Engineer: A leucine in a loop of this gammaproteobacterial thioesterase offers a binder both a greasy side chain and polar backbone groups. How does our 77-residue minibinder sit around it?

Target: MMLTEEQLTEFASNFVKVIPHCLHLNMSLIKAGRDGIELEMPYDDRLVGNPETGVIHSGAITTLMDSCCGLAVFTRMEQLEACPTLDLRIDHMKTAEPGKAVRAFAEAYHITRSMVFTRGVVYQESRDKPVAHAVGTFMRVGRNSMKSMQEHFQ

Starting binder: SRDAAEIDRLVDETAAAAKELLSLGGFPSFAIAALIFLGIIRKDNRKGLYSPEEKKEVIRYLKNLKENVEDHIKMVQ

Folding the sequences together gives this model.
């Protein structure tokens, strides 16, 4: 609850610039809010998986989605805490058009004491024409989760 | 003010803990996120952007964050 919308945007923008895989793929923040995170990854020849077609490697799409979902978790939480990815399932629906940037939007839609549930979409033109969809779960490793783990293992 | 000085001190202490956590390798994304957040707080505090009530809330938040970082250090040791 401590972050204003301005601070949330500043946090998310800096996070994308510091995390190595986000930096290596030149991700940028398009929008940050409590309703979700939108990131953009520009087209780059280094990302090509099929040199005959120019089609981007699916691993870049996966990395963009994971980064977007993970950031959505941080920005939704009232207290900053560790939330490693527990599971991320991606449905690759079509190839991204070569030469164009790729965007992702993700939201944390359900939060429990121990888990954060996210969903996201990767797209180029609009979210109605997805390149990929994902659902992800993140494990909360905060003070409350640590107490629950300690009590469970006594 | 007194509260502004306490915020700077807590930022210093929490950042030192977050850097220690980062060097241990256990929770690198969390440690990095904490350092970024602490930088934002320090900047806004030094610009005088917090009301007296907000300073008290920030102090409470920083004490909790420091304890959380320290607990994570224990987990990876």
């Amino acid at each position: 609850m401590m972050l204003t919308e301005e601070q949330l945007t500043e946090f998310a923008s800096n996070f994308v610039k510091v995390i190595p895989h986000c930096l290596h793929l030149n991700m940028s923040l398009i929008k940050a809010g409590r309703d979700g995170i939108e990131l953009e990854m520009p087209y780059d020849d280094r990302l090509v998986g099929n040199p005959e077609t120019g089609v981007i490697h699916s691993g870049a799409i996966t990395t963009l989605m994971d980064s977007c979902c993970g950031l959505a978790v941080f920005t939704r939480m009232e207290q900053l805490e560790a939330c490693p990815t527990l599971d991320l399932r991606i449905d690759h629906m079509k190839t991204a058009e070569p030469g164009k940037a790729v965007r992702a939007f993700a939201e944390a839609y359900h939060i429990t004491r121990s888990m954060v549930f996210t969903r996201g979409v990767v797209y180029q033109e609009s979210r109605d024409k997805p390149v990929a969809h994902a659902v992800g779960t993140f494990m909360r490793v905060g003070r409350n989760s640590m107490k629950s783990m300690q009590e469970h293992f006594q | 003010s007194r509260d502004a000085a306490e915020i700077d001190r807590l930022v210093d202490e929490t950042a030192a803990a977050a850097k220690e956590l980062l060097s241990l390798g256990g929770f690198p994304s969390f440690a990095i996120a904490a350092l970024i957040f602490l930088g934002i707080i320090r900047k806004d505090n030094r610009k005088g952007l917090y009301s007296p009530e907000e300073k008290k809330e920030v102090i409470r938040y920083l004490k909790n964050l420091k304890e959380n970082v320290e607990d994570h250090i224990k987990m990876v040791q």

Analyst: All structures and outcomes here come from comparing computed models, not from measurement. The binder's second helix lies on a hydrophobic patch that includes target F11, F15, F74 and that leucine, L80. Its third helix follows the target loops carrying Q79 to A82 and V141 to R143. Each trial mutates the best binder so far, the template, and is judged against it.

Engineer: What does Y50S/E57W do?

Analyst: Binder Y50, in a loop, grazes target Q7, while E57 on helix 3 has no steady partner. The pair is predicted to be severely damaging and is dropped. No reliable binding arrangement emerges, so contacts cannot tell us why, or which mutation is responsible.

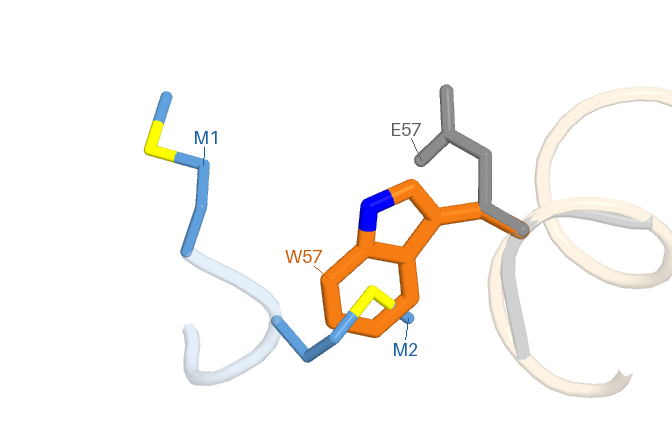
E57W overlaid on the earlier pose near target M1 and M2, with the old side chain gray, the new one orange and target residues blue. Here and below, any dashes link polar atoms that lie close in one sampled model; only those that persist from model to model count as bonds in the text.

Engineer: And L65Q?

Analyst: L65, on helix 3, rests against target L80. Computed binding goes up, and this becomes the template. Glutamine keeps that packing and adds hydrogen bonds to target Q79 and the L80 backbone, although binder N64 and Y61 lose their bonds to those partners. Its amide probably suits the loop's polar groups, which leucine cannot satisfy.

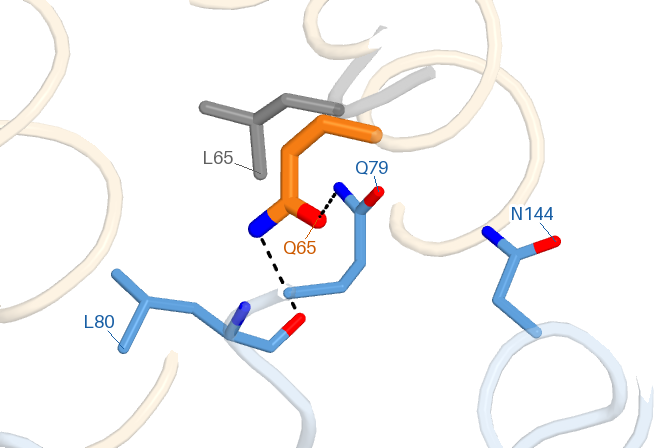
L65Q beside target Q79, L80 and N144.

Engineer: How about V58T/Q65M?

Analyst: On helix 3, V58 touches target M1, and Q65 makes the bonds just described. Predicted binding is weaker, so the template stands. Methionine still meets target L80 but forms neither hydrogen bond, and threonine hardly reaches M1. Losing the amide is a plausible cause, though the two effects aren't separated.

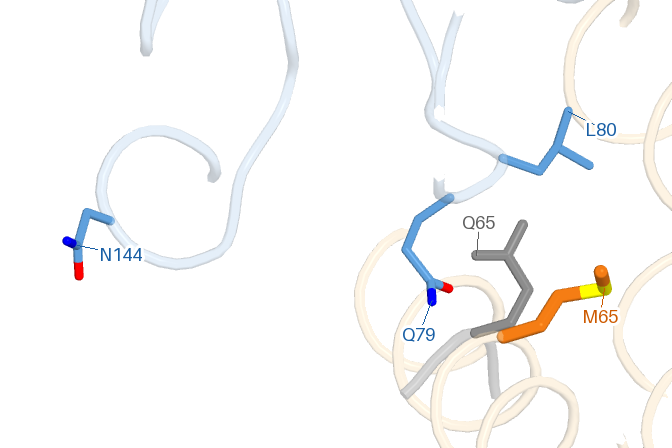
Q65M with target Q79, L80 and N144.

Engineer: What happens with E67D/D71A?

Analyst: These helix 3 acids form salt bridges, E67 with target K147 and D71 with target R143. The pair is predicted to be tolerated, with no gain, and isn't kept. A71 only brushes the target, but D67 now bridges to R143, which may compensate.

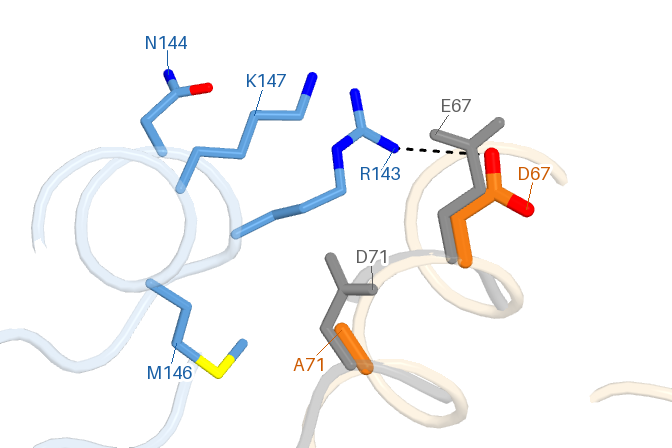
E67D/D71A near target R143, N144, M146 and K147.

Engineer: What about Y61F?

Analyst: Y61, on helix 3, lies against target M1 and Q79. Computed binding goes down sharply, so tyrosine stays. Phenylalanine keeps both contacts, but binder Q65 loses its bond to target Q79, and binder I41 leaves M1. The hydroxyl may help organize the neighboring polar contacts.

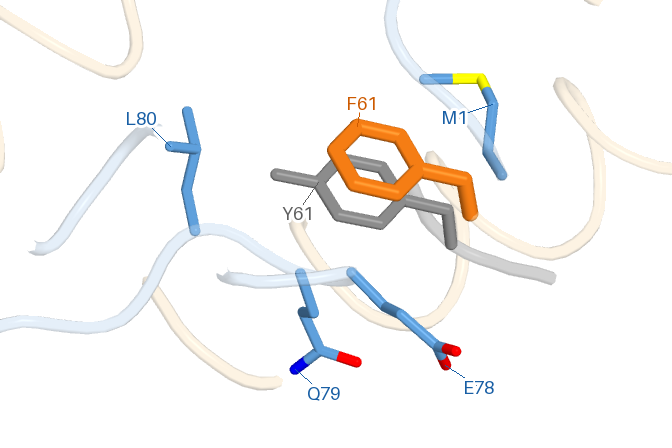
Y61F among target M1, E78, Q79 and L80.

Engineer: And F27I/I41M?

Analyst: F27, in a binder loop, contacts target A82, and I41 on helix 2 contacts target M1. The variant is inferior by the score and is set aside. I27 still reaches A82, but M41 has no stable partner, and binder M75 loses target V141. Either mutation could carry the cost.

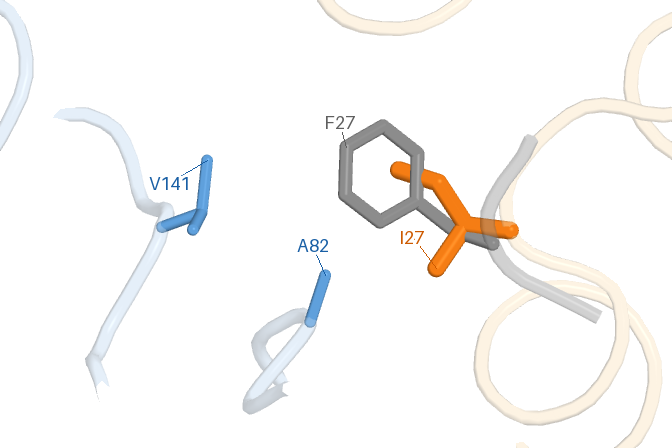
F27I next to target A82 and V141.

Engineer: What does F27L do alone?

Analyst: It replaces the same ring beside target A82. Predicted binding is weaker, and F27 remains. Leucine also touches A82, so the contacts don't explain the loss. Perhaps a broad, flat ring covers this surface better than either branched side chain.

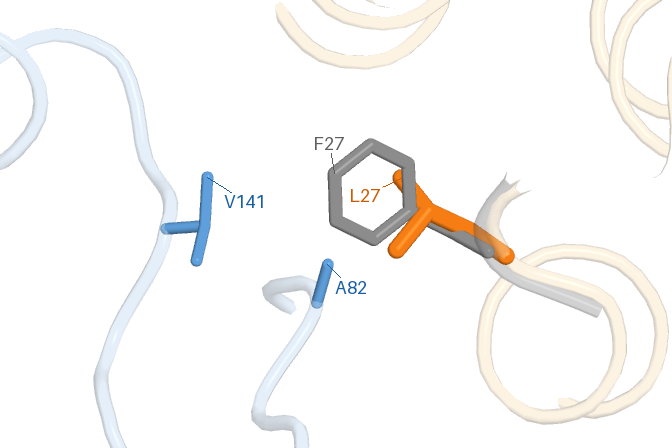
F27L next to target A82 and V141.

Engineer: How does F37L fare?

Analyst: F37, on helix 2, sits among target M1, L3 and L80. The mutation is predicted to be advantageous and joins Q65 in the template. Leucine keeps those partners and adds target F11, while binder Y61 regains its bond to the L80 backbone. A smaller, more flexible hydrophobic group may settle into this patch more easily.

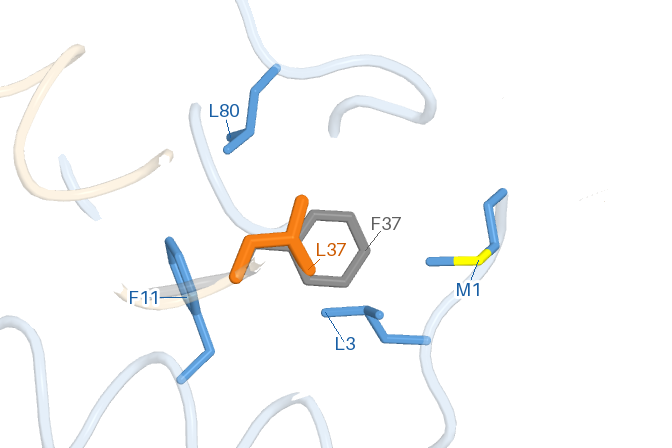
F37L among target M1, L3, F11 and L80.

Engineer: And A33L, a helical turn away?

Analyst: A33 nestles against target F11, F15 and F74. Predicted binding is far weaker, so alanine stays. The model cannot place this variant with confidence. The likely reason is that the aromatic rings leave room for a methyl group and little more.

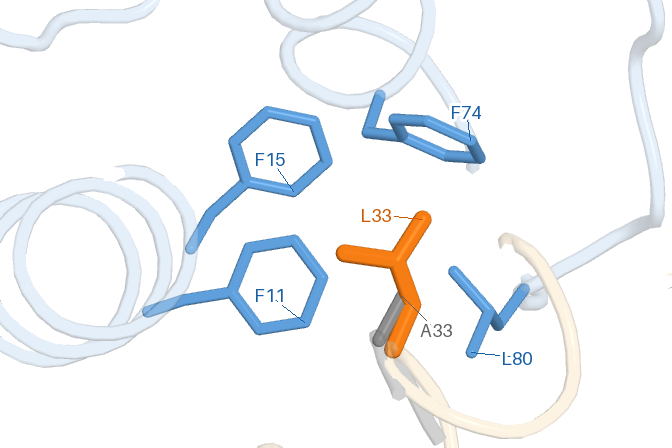
A33L with target F11, F15, F74 and L80.

Engineer: What comes of N64Y?

Analyst: N64, on helix 3, only skims target Q79. The mutation is predicted to be highly damaging and is discarded. There is no trustworthy complex to inspect, but a bulky ring might crowd the target loop. Light contact need not mean spare room.

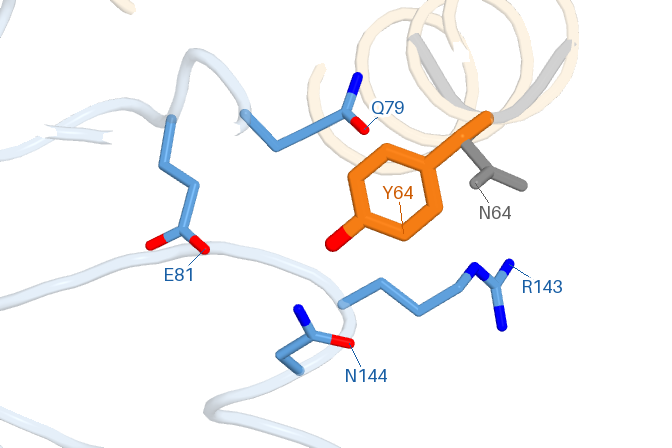
N64Y overlaid on the earlier pose near target Q79, E81, R143 and N144.

Engineer: What about E54K/N68E?

Analyst: Both are on helix 3, where E54 has no lasting target contact and N68 lightly touches target L80 and R143. The pair is superior by the score, and both enter the template. E68 lies against R143 and hydrogen-bonds to its backbone, while K54 just brushes target M2. Binder Y61 shifts its backbone partner from target L80 to E78, and binder H72 gains target E81 but loses its bond to V141. An acid near arginine plausibly helps, though neither mutation is tested alone.

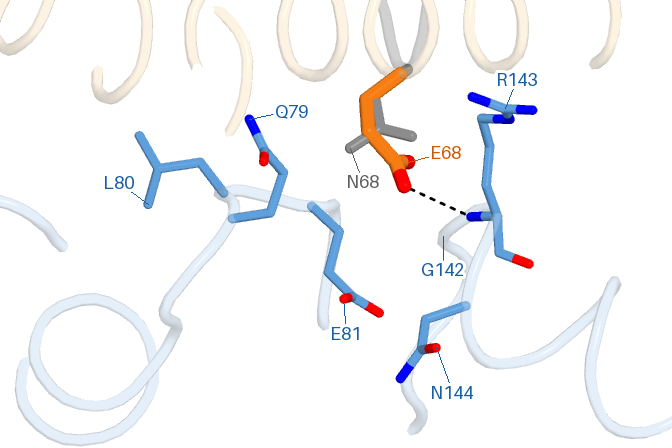
N68E between target Q79 to E81 and G142 to N144.

Engineer: And M75I?

Analyst: M75, near the end of helix 3, leans on target V141. Computed binding is essentially unchanged, so methionine is retained. Isoleucine scarcely reaches V141, but binder H72 now packs there, possibly making up the difference.

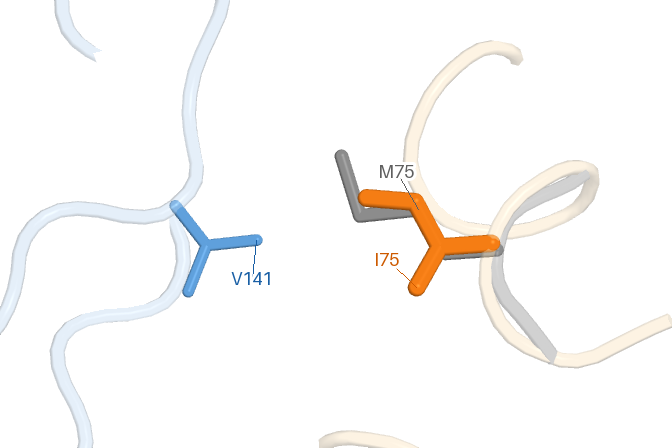
M75I beside target V141.

Engineer: How does E68K/H72Q compare?

Analyst: E68 holds target R143, while H72, a turn further along, contacts target E81 and A82 and bonds to the A82 backbone. The pair is about level by the score and isn't adopted. K68 forms a salt bridge with target E81, and Q72 bonds to the target's V141 backbone. With both charges nearby on the target, new partners seem able to replace the old.

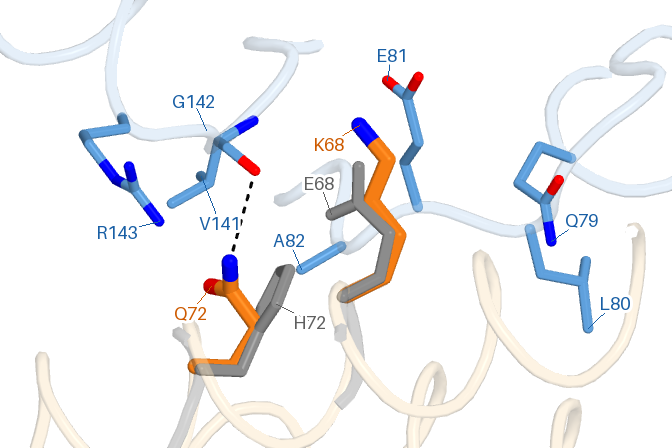
E68K/H72Q with target Q79 to A82 and V141 to R143.

Engineer: What does D71N do?

Analyst: D71 rests on target R143 and forms a salt bridge with it. The mutation is predicted to be tolerated, leaving the template as it is. Asparagine keeps the packing without the charge, which suggests this bridge is dispensable, perhaps because binder E67 and E68 are close by.

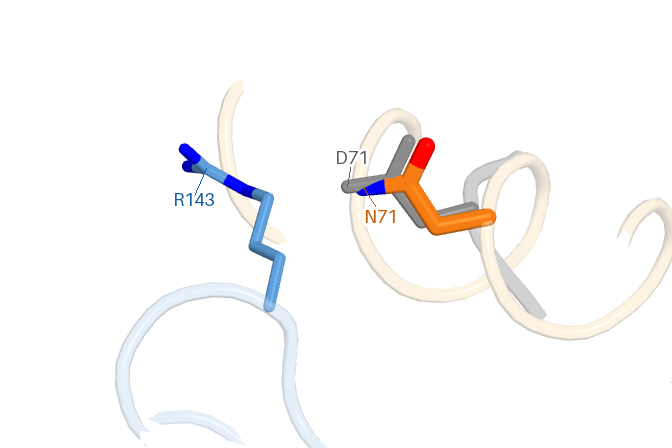
D71N beside target R143.

Engineer: And H72F?

Analyst: H72 has its contacts with target E81 and A82, including the backbone bond. Computed binding goes down, so histidine stays. Phenylalanine lies against target A82 and V141 with no hydrogen bond. Binder Y61 also trades its bonds to target E78 and Q79 for one to L80, and binder Q65 stops packing there. The larger, nonpolar ring may shift how helix 3 meets the loop.

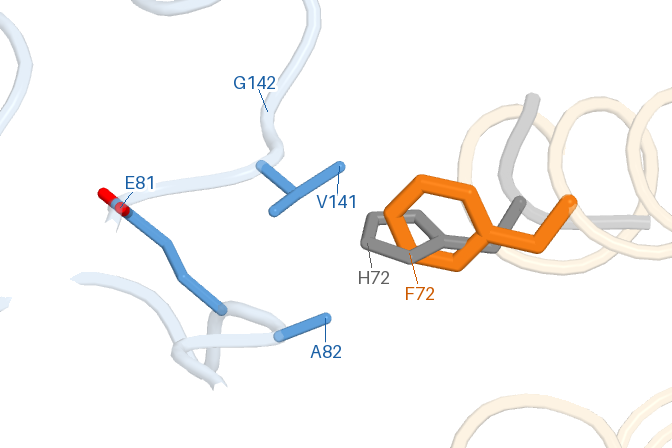
H72F near target E81, A82, V141 and G142.

Engineer: What about A34T/H72N?

Analyst: A34, on helix 2, is at the edge of contact with target L80, and H72 sits on target E81 and A82. Predicted binding is about the same, and neither mutation is carried forward. T34 remains marginal, and N72 only grazes target A82 and V141. Unless threonine compensates, histidine's own contacts appear optional, so phenylalanine's problem may be its bulk or lack of polarity.

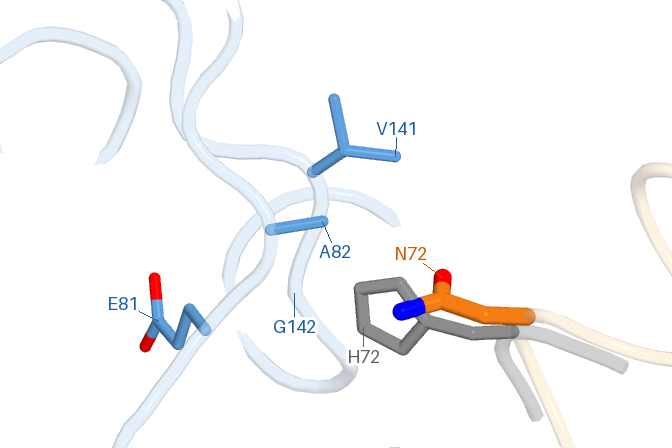
H72N near target E81, A82, V141 and G142.

Engineer: Which design comes out best overall?

Analyst: The one carrying F37L/E54K/L65Q/N68E. Its predicted binding is far stronger than the starting binder's, and its interface is modelled with confidence.

Final binder: SRDAAEIDRLVDETAAAAKELLSLGGFPSFAIAALILLGIIRKDNRKGLYSPEKKKEVIRYLKNQKEEVEDHIKMVQ

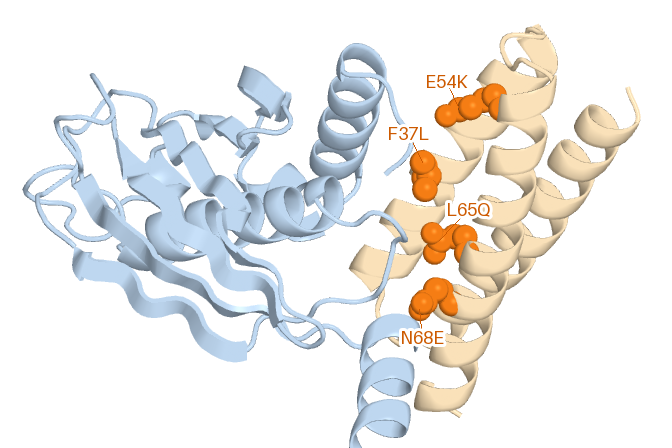
The final complex, with the target pale blue, the binder pale orange and side chains that differ from the start as orange spheres.

Engineer: So what does this target want from a binder?

Analyst: The predictions favor a closely fitted hydrophobic helix on the patch around target F11, F15, F74 and L80. That means a small alanine at binder position 33, leucine at 37, and phenylalanine at 27 beside target A82. Binder I32, I36 and I40 extend that face, though no trial varies them.

Along the target's E78 to A82 loop, the predictions favor side chains that both pack and hydrogen-bond, especially binder Y61 and Q65. Near target R143, they favor binder E68, introduced together with K54, but accept several polar arrangements at binder positions 67, 68, 71 and 72. They argue against bulk at 33 or 64, branched aliphatic residues at 27, phenylalanine at 72, and removing the polar groups at 61 or 65.